Scientist: The target is the bacterial protein described as Bacteriocin-protection, YdeI or OmpD-Associated.

Target sequence: MKYVTTIHQIGNNTGIEISEQQLEELGGGKKPLVVVTLNNHTYHSAVGKMEGKFLISLSAENRKKANVKGGDTLEVEILLDTKPRTVEVPEEFQAVLSKNKIAASAFENLAPSKRKAIVESILTAKTEETRQRRITKAIDTLSR

Starting antibody Fv, numbered sequentially along each chain: VH: EVQLVESGGGLIQPGGSLRLSCAASGFTISDSNMSWVRQAPGKGLEWVSVIFRTGSIYYADSVKGRFTISRDNSKNTLYLQMNSLRAEDTAVYYCARLPQPDQNYWGQGTLVTVSS VL: DIQMTQSPSSVSASVGDRVTITCRASQGVLNGLAWYQQKPGKAPKLLIYAASNLQSGVPSRFSGSGSGTDFTLTISSLQPEDFATYYCQQLTSFPPGTFGPGTKVDIK

Modelled complex:
Amino acid sequence: MKYVTTIHQIGNNTGIEISEQQLEELGGGKKPLVVVTLNNHTYHSAVGKMEGKFLISLSAENRKKANVKGGDTLEVEILLDTKPRTVEVPEEFQAVLSKNKIAASAFENLAPSKRKAIVESILTAKTEETRQRRITKAIDTLSR
Amino acid sequence: EVQLVESGGGLIQPGGSLRLSCAASGFTISDSNMSWVRQAPGKGLEWVSVIFRTGSIYYADSVKGRFTISRDNSKNTLYLQMNSLRAEDTAVYYCARLPQPDQNYWGQGTLVTVSS
Amino acid sequence: DIQMTQSPSSVSASVGDRVTITCRASQGVLNGLAWYQQKPGKAPKLLIYAASNLQSGVPSRFSGSGSGTDFTLTISSLQPEDFATYYCQQLTSFPPGTFGPGTKVDIK
Repeated sequence: MKYVTTIHQIGNNTGIEISEQQLEELGGGKKPLVVVTLNNHTYHSAVGKMEGKFLISLSAENRKKANVKGGDTLEVEILLDTKPRTVEVPEEFQAVLSKNKIAASAFENLAPSKRKAIVESILTAKTEETRQRRITKAIDTLSR
Repeated sequence: EVQLVESGGGLIQPGGSLRLSCAASGFTISDSNMSWVRQAPGKGLEWVSVIFRTGSIYYADSVKGRFTISRDNSKNTLYLQMNSLRAEDTAVYYCARLPQPDQNYWGQGTLVTVSS
Repeated sequence: DIQMTQSPSSVSASVGDRVTITCRASQGVLNGLAWYQQKPGKAPKLLIYAASNLQSGVPSRFSGSGSGTDFTLTISSLQPEDFATYYCQQLTSFPPGTFGPGTKVDIK
């Protein structure tokens, strides 16, 4: 979907607001994963809620790449990010996840970049002891 | 120094055509969201058209199909081609950049009079 | 298409008075609203962008508030140079760029 918006500036942070009506038109619920395009720059993000508003984060890196700043009024395109980022979960980690419903659910609800970070942390372990320790830590964090 | 200078206005009969130009200096039109706004004598401001930096274009219903906004980035110039002109198109036409922090620029306006 | 209204259509007030002008959109425009001042024979001048942000060089007696559909421009202490017509412009609904009908402020 395309719409015109004015970029929110709150201190050093910026965001793109999307209305509840626009979220209904988008069709992915109230906090979907999205693909954002502005000024021919495309990035991935998620809709969050802050102070009664639905906002999509716009990082300083993405502002630089799109050549925009807070207070700018411009056209944005928002699409649902419906293709899950495929992260090959190691069999060891998948086995532990399958035994812990809370951790499995939390892992599936993570942003794709956070899922990838966990998997890469496990895959890059230099010893089996470190690998198991990282699996245990990930499960503990996800079960909280 | 930023300037926007409109030209091409004048007296034209109904059904005629005019092309307005807006020469920009001090900033790059292709990096900006640009609009045409008109004001009939004694009346309020009426938005006419916008071209976004991305090249997306929108028109007011009152001019859709008759007016065409365009830009020539090599000349740093915005255009409004006005066809099938009507008496109600009589106005001062302004070239303007959409609001931005610390930067909002309007031209001086050019008068278009459509009269028999 | 979006409809914009302003209230009041005109007001006469004395120097030092607080003047409040409202703008209402028929559809939500988030924070995509600007306020302009226009004096006779001149191009409009931007006062407020993104509903509440004061443009550089605009006196602090001007302020904007609101979001969604209801917006307010306030002049906290009217000055002689504030005689003008004031317009809101919505930027984020279709068609983008629609103006309100204007509010004329006359100084007594």

All structures and binding effects here are computed predictions, not measurements.

The first candidate changes heavy-chain Arg53 to Tyr in CDR-H2. The arginine rests against target Asn39 and hydrogen-bonds to the Asn67 backbone. How does it fare against the starting design?

Colleague: It is predicted to fare far worse. No reliable bound arrangement emerges, but a rigid ring may be unable to reproduce arginine's flexible reach. The starting sequence remains the working design.

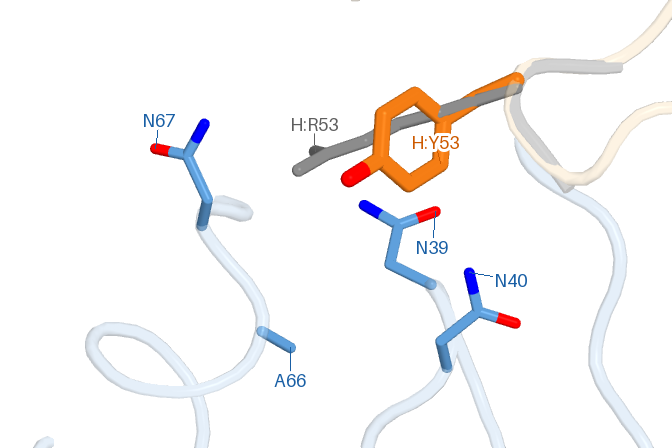
Heavy-chain Arg53 to Tyr near target Asn39 and Asn67, with the old side chain gray, the new one orange and target residues blue. Each close-up shows one of several predicted models, with close polar atoms joined by dashes; a bond that most other predictions lack is treated as absent in the text.

Scientist: Take heavy-chain Phe52 to His and Thr54 to His, with light-chain Leu30 to His in CDR-L1. Phe52 touches target Val4, Leu74 and Glu75, Thr54 hydrogen-bonds to Glu75, and Leu30 meets target Glu17 and Ser19. Would binding differ?

Colleague: Yes, it is predicted to be much weaker. The placement is too uncertain to read contacts. Polar histidine may suit Phe52's hydrophobic patch poorly, but no single replacement can be blamed.

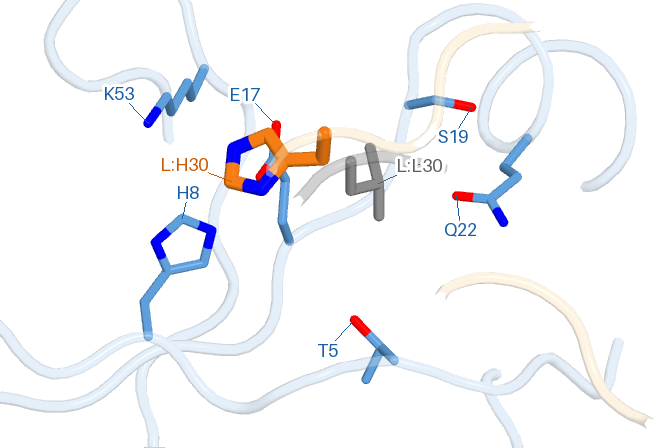
Light-chain Leu30 to His, overlaid on the earlier design's pose, near target Glu17, Ser19 and Gln22.

Scientist: Suppose I order light-chain Thr92 to His in CDR-L3, where threonine lies against target Val4 and Thr5. Is binding better or worse?

Colleague: Far better in the prediction, so this becomes the working design. His92 touches target Tyr3 and hydrogen-bonds to Gln22, while both its backbone and side chain bond to the Val4 backbone. Heavy-chain Arg53 also gains packing against target Asn67, and Thr54 against target Asn39 and Asn40. The new hydrogen bonds probably fasten CDR-L3 to the target strand.

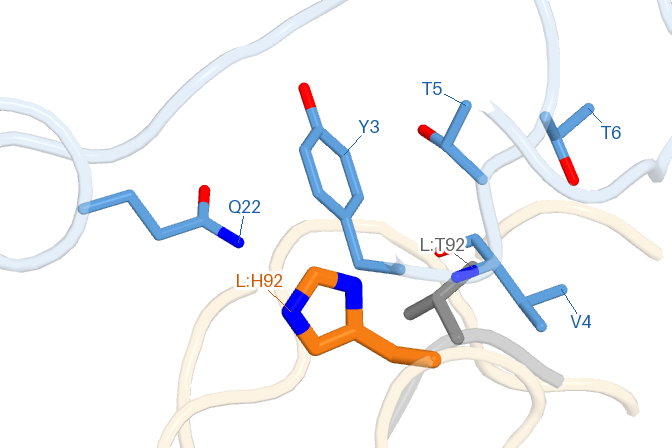
Light-chain Thr92 to His beside target Tyr3, Val4, Thr5 and Gln22.

Scientist: Then sort light-chain His92 to Trp, replacing that partner of Tyr3, Val4 and Gln22: stronger, weaker or unchanged?

Colleague: A much weaker predicted binder. Trp92 only leans on target Gln22, and heavy-chain Thr54 loses target Asn40. Within this loop, the larger ring apparently cannot preserve the hydrogen bonds to Val4. His92 stays.

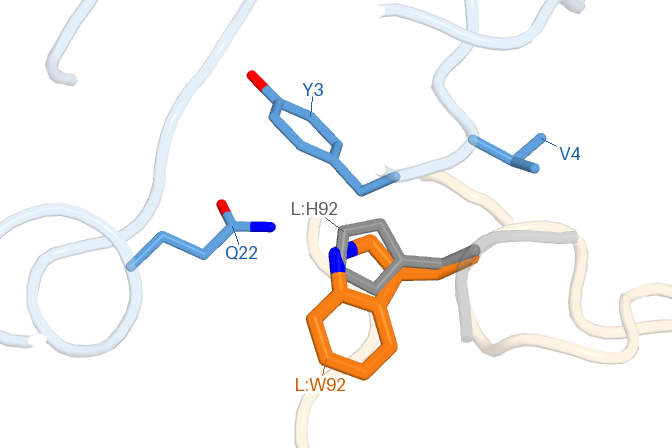
Light-chain His92 to Trp with target Tyr3, Val4 and Gln22.

Scientist: I'm thinking about heavy-chain Tyr58 to Gly in CDR-H2. The tyrosine hydrogen-bonds to target Glu75. Worth it?

Colleague: Probably not; binding is predicted to fall sharply. Glycine makes no lasting contact, and light-chain Phe94 loses target Lys2 and Tyr3. The tyrosine may support the neighboring loop as well as holding the glutamate.

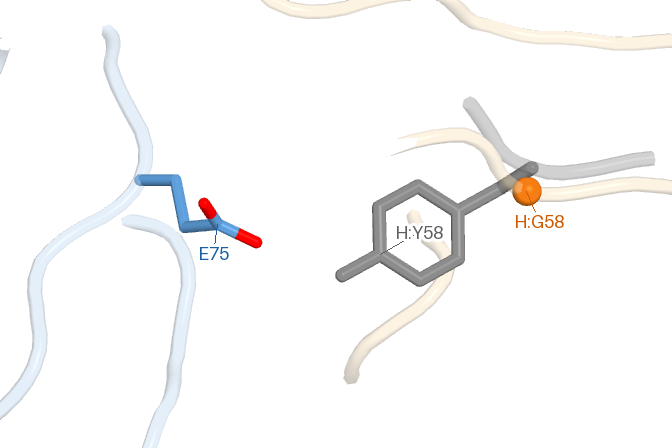
Heavy-chain Tyr58 to Gly opposite target Glu75.

Scientist: How does light-chain Leu30 to Lys fare, given that leucine sits against target Glu17 and Ser19?

Colleague: Far worse than the working design, by prediction. Lysine touches target Glu17 and Ile18 and hydrogen-bonds to Gln22, but forms no salt bridge. Target Thr6 trades light-chain Ala50 for Asn31, while heavy-chain Thr54 loses target Asn40 and heavy-chain Pro99 loses its bond to target Thr73. Accommodating the longer, charged side chain may shift the wider interface.

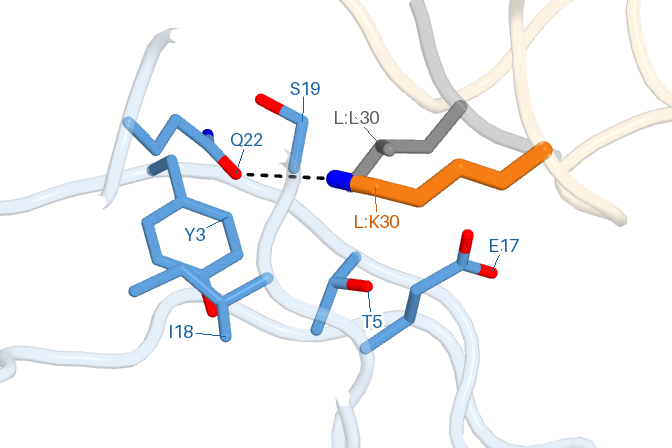
Light-chain Leu30 to Lys among target Glu17, Ile18, Ser19 and Gln22.

Scientist: Would heavy-chain Arg53 to His alter binding? Arginine currently touches target Asn39 and Asn67 and bonds to the latter's backbone.

Colleague: Yes, much weaker binding is expected. Histidine keeps only Asn39, probably because it is too short to reach Asn67.

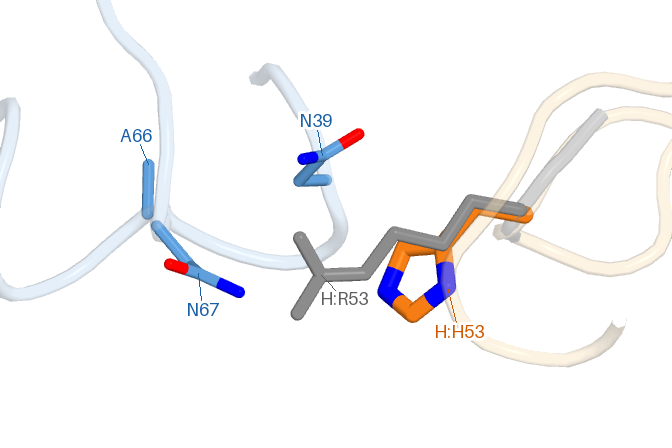
Heavy-chain Arg53 to His near target Asn39, Ala66 and Asn67.

Scientist: Another candidate combines heavy-chain Pro99 to Leu in CDR-H3 with light-chain His92 to Trp and Ser93 to Gly. Pro99's backbone bonds to target Thr73, His92 engages target Tyr3, Val4 and Gln22, and Ser93 has no stable contact. If I order it, is binding better or worse?

Colleague: Better; predicted binding improves, and all three enter the working design. Leu99 packs against target Thr73 and pairs with its backbone, Trp92 touches target Thr5, and Gly93 now supplies the backbone bond to Val4. Light-chain Asn31 gains target Thr6, and heavy-chain Asp102 approaches the like-charged target Asp72. Heavy-chain Phe52 and Thr54 lose target Glu75 and Asn40 respectively, and Arg53 loses its hydrogen bond.

Since Trp92 alone is unfavorable, context matters. Glycine's flexibility may restore strand pairing, and leucine offers a backbone NH that proline lacks, but their contributions cannot be separated.

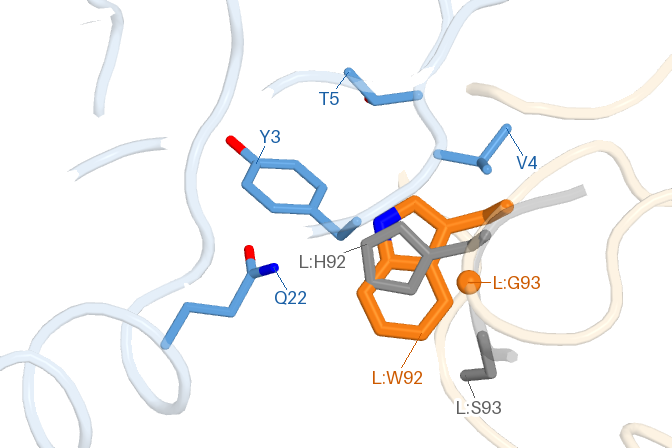
Light-chain His92 to Trp and Ser93 to Gly beside target Tyr3, Val4, Thr5 and Gln22.

Scientist: Sort heavy-chain Pro101 to Ser together with light-chain Tyr49 to Thr and Trp92 to Val. Pro101 in CDR-H3 and framework Tyr49 both cover target Gly71, and Trp92 touches target Thr5. Stronger, weaker or unchanged?

Colleague: Far weaker as modelled, with no dependable placement on the target. Losing these rings may remove too much packing surface, though none is isolated here.

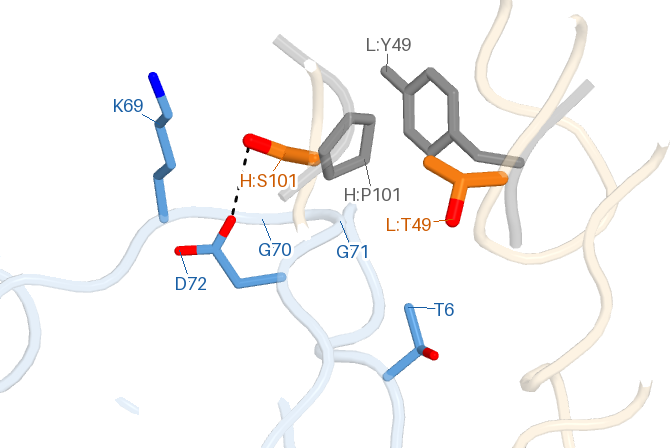
Heavy-chain Pro101 to Ser and light-chain Tyr49 to Thr around target Gly70, Gly71 and Asp72.

Scientist: What about heavy-chain Gln100 to Arg in CDR-H3, where glutamine lies against target Asp72? Worth it?

Colleague: Probably not; binding is predicted to fall. Arginine keeps that contact and adds a salt bridge, but sits near target Lys69, and heavy-chain Asn33 loses its bond to the target Thr73 backbone. Repulsion and the lost bond plausibly outweigh the bridge.

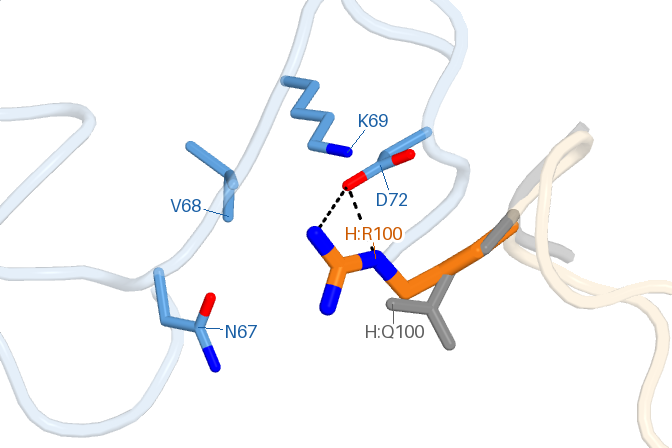
Heavy-chain Gln100 to Arg near target Lys69 and Asp72.

Scientist: How does heavy-chain Ser56 to Arg fare? This CDR-H2 serine hydrogen-bonds to target Glu75.

Colleague: It fares far worse in the prediction. Arginine lies against Glu75 and forms a salt bridge, but also approaches target Lys2. A small neutral donor probably serves this glutamate without repelling the nearby lysine.

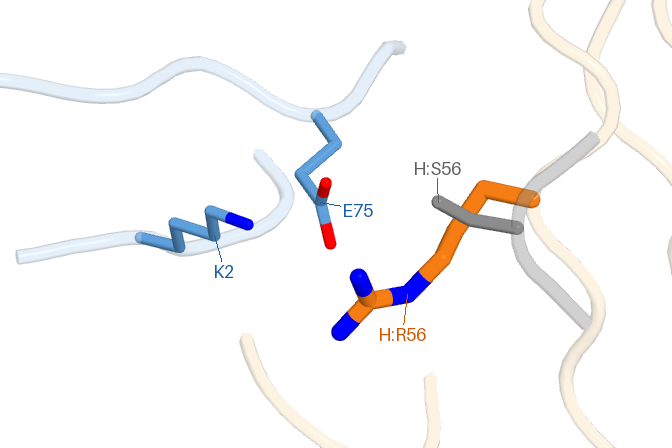
Heavy-chain Ser56 to Arg with target Lys2 and Glu75.

Scientist: Consider heavy-chain Thr54 to Leu with light-chain Phe94 to Val and Pro96 to Ile in CDR-L3. Thr54 touches target Asn39, Phe94 target Lys2 and Tyr3, and Pro96 target Val4. Would binding change?

Colleague: Yes, computed binding is much weaker. Leu54 reaches target Asn39 and Asn40, but Val94 only grazes Val4 and Ile96 has no persistent contact. Heavy-chain Asn33 loses its Thr73 bond, and light-chain Asn31 loses target Thr6. A loosened CDR-L3 is a possible cause, though the effects are entangled.

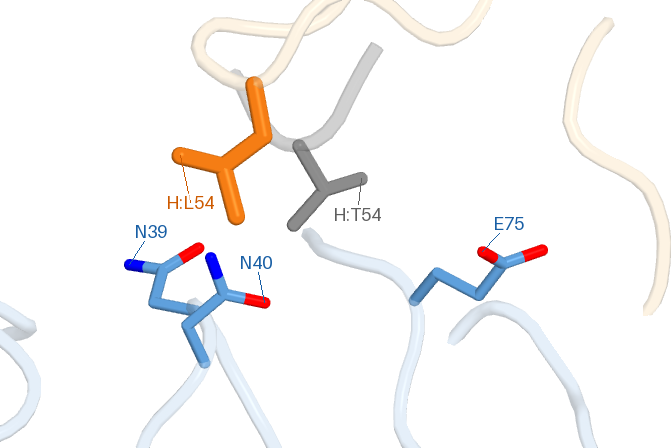
Heavy-chain Thr54 to Leu near target Asn39, Asn40 and Glu75.

Scientist: I'm weighing an order for heavy-chain Pro101 to Gly, removing the ring that covers target Gly71. Better or worse?

Colleague: Worse; predicted binding drops. Glycine makes a backbone bond with Gly71, and heavy-chain Arg53 regains its bond to target Asn67. However, heavy-chain Asp102 loses a salt bridge with target Lys69 while also leaving Asp72. That lost bridge and a floppier loop may cost more than the new bonds return.

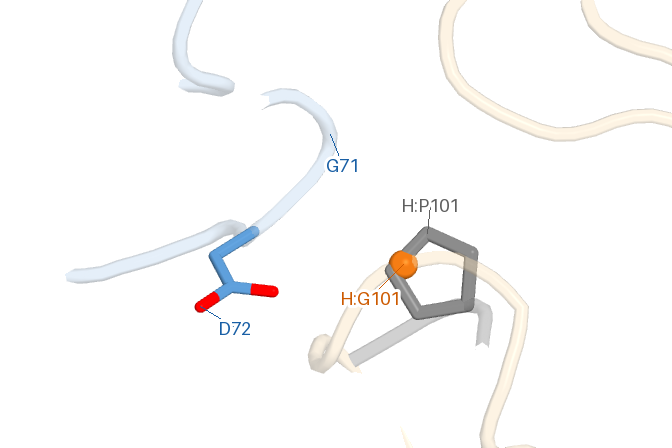
Heavy-chain Pro101 to Gly beside target Gly71 and Asp72.

Scientist: Sort light-chain Gly97 to Leu, at a CDR-L3 position with no consistent target contact: stronger, weaker or unchanged?

Colleague: A stronger predicted binder, and the replacement is kept. Leu97 just brushes target Val4, light-chain Pro96 loses Val4, and heavy-chain Phe52 regains target Glu75. These contacts hardly explain the gain; leucine may steady the loop.

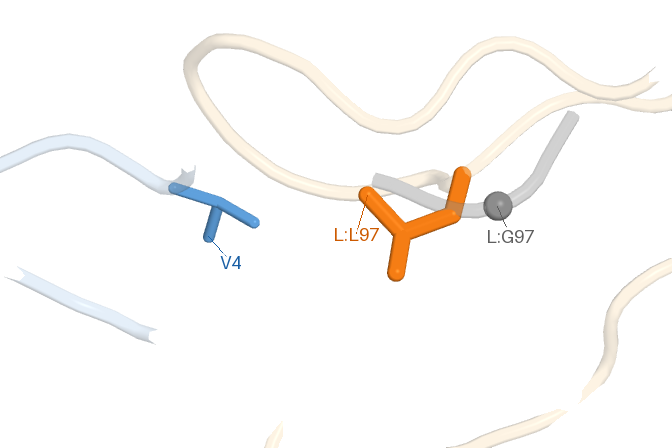
Light-chain Gly97 to Leu near target Val4.

Scientist: Which design is best overall?

Colleague: The one carrying heavy-chain Pro99 to Leu and light-chain Thr92 to Trp, Ser93 to Gly and Gly97 to Leu. It is predicted to bind far better than the start, with a confidently modelled interface.

Its sequence: VH: EVQLVESGGGLIQPGGSLRLSCAASGFTISDSNMSWVRQAPGKGLEWVSVIFRTGSIYYADSVKGRFTISRDNSKNTLYLQMNSLRAEDTAVYYCARLLQPDQNYWGQGTLVTVSS VL: DIQMTQSPSSVSASVGDRVTITCRASQGVLNGLAWYQQKPGKAPKLLIYAASNLQSGVPSRFSGSGSGTDFTLTISSLQPEDFATYYCQQLWGFPPLTFGPGTKVDIK

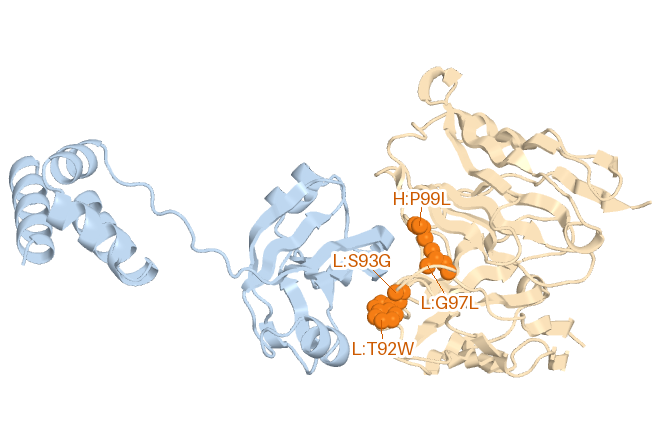
The final complex, with the target pale blue, the binder pale orange and side chains that differ from the start as orange spheres.

Scientist: What does this target want from a binder?

Colleague: The predictions favor backbone pairing with its strands: light-chain Gly93 with target Val4, and heavy-chain Leu99 with target Thr73, supported by heavy-chain Asn33. Light-chain position 92 suits histidine in the original loop, whereas tryptophan is favored only alongside Gly93 and Leu99.

On the heavy chain, they favor keeping aromatic Phe52 over target Val4 and Leu74, long Arg53 reaching target Asn67, the Ser56 and Tyr58 hydroxyls at target Glu75, rigid Pro101 over target Gly71, and acidic Asp102 near target Lys69. On the light chain, they favor leucine at positions 30 and 97.

They discourage stripping away contacting rings and adding positive charge merely because an acid is close, since target Asp72 and Glu75 each have a lysine nearby.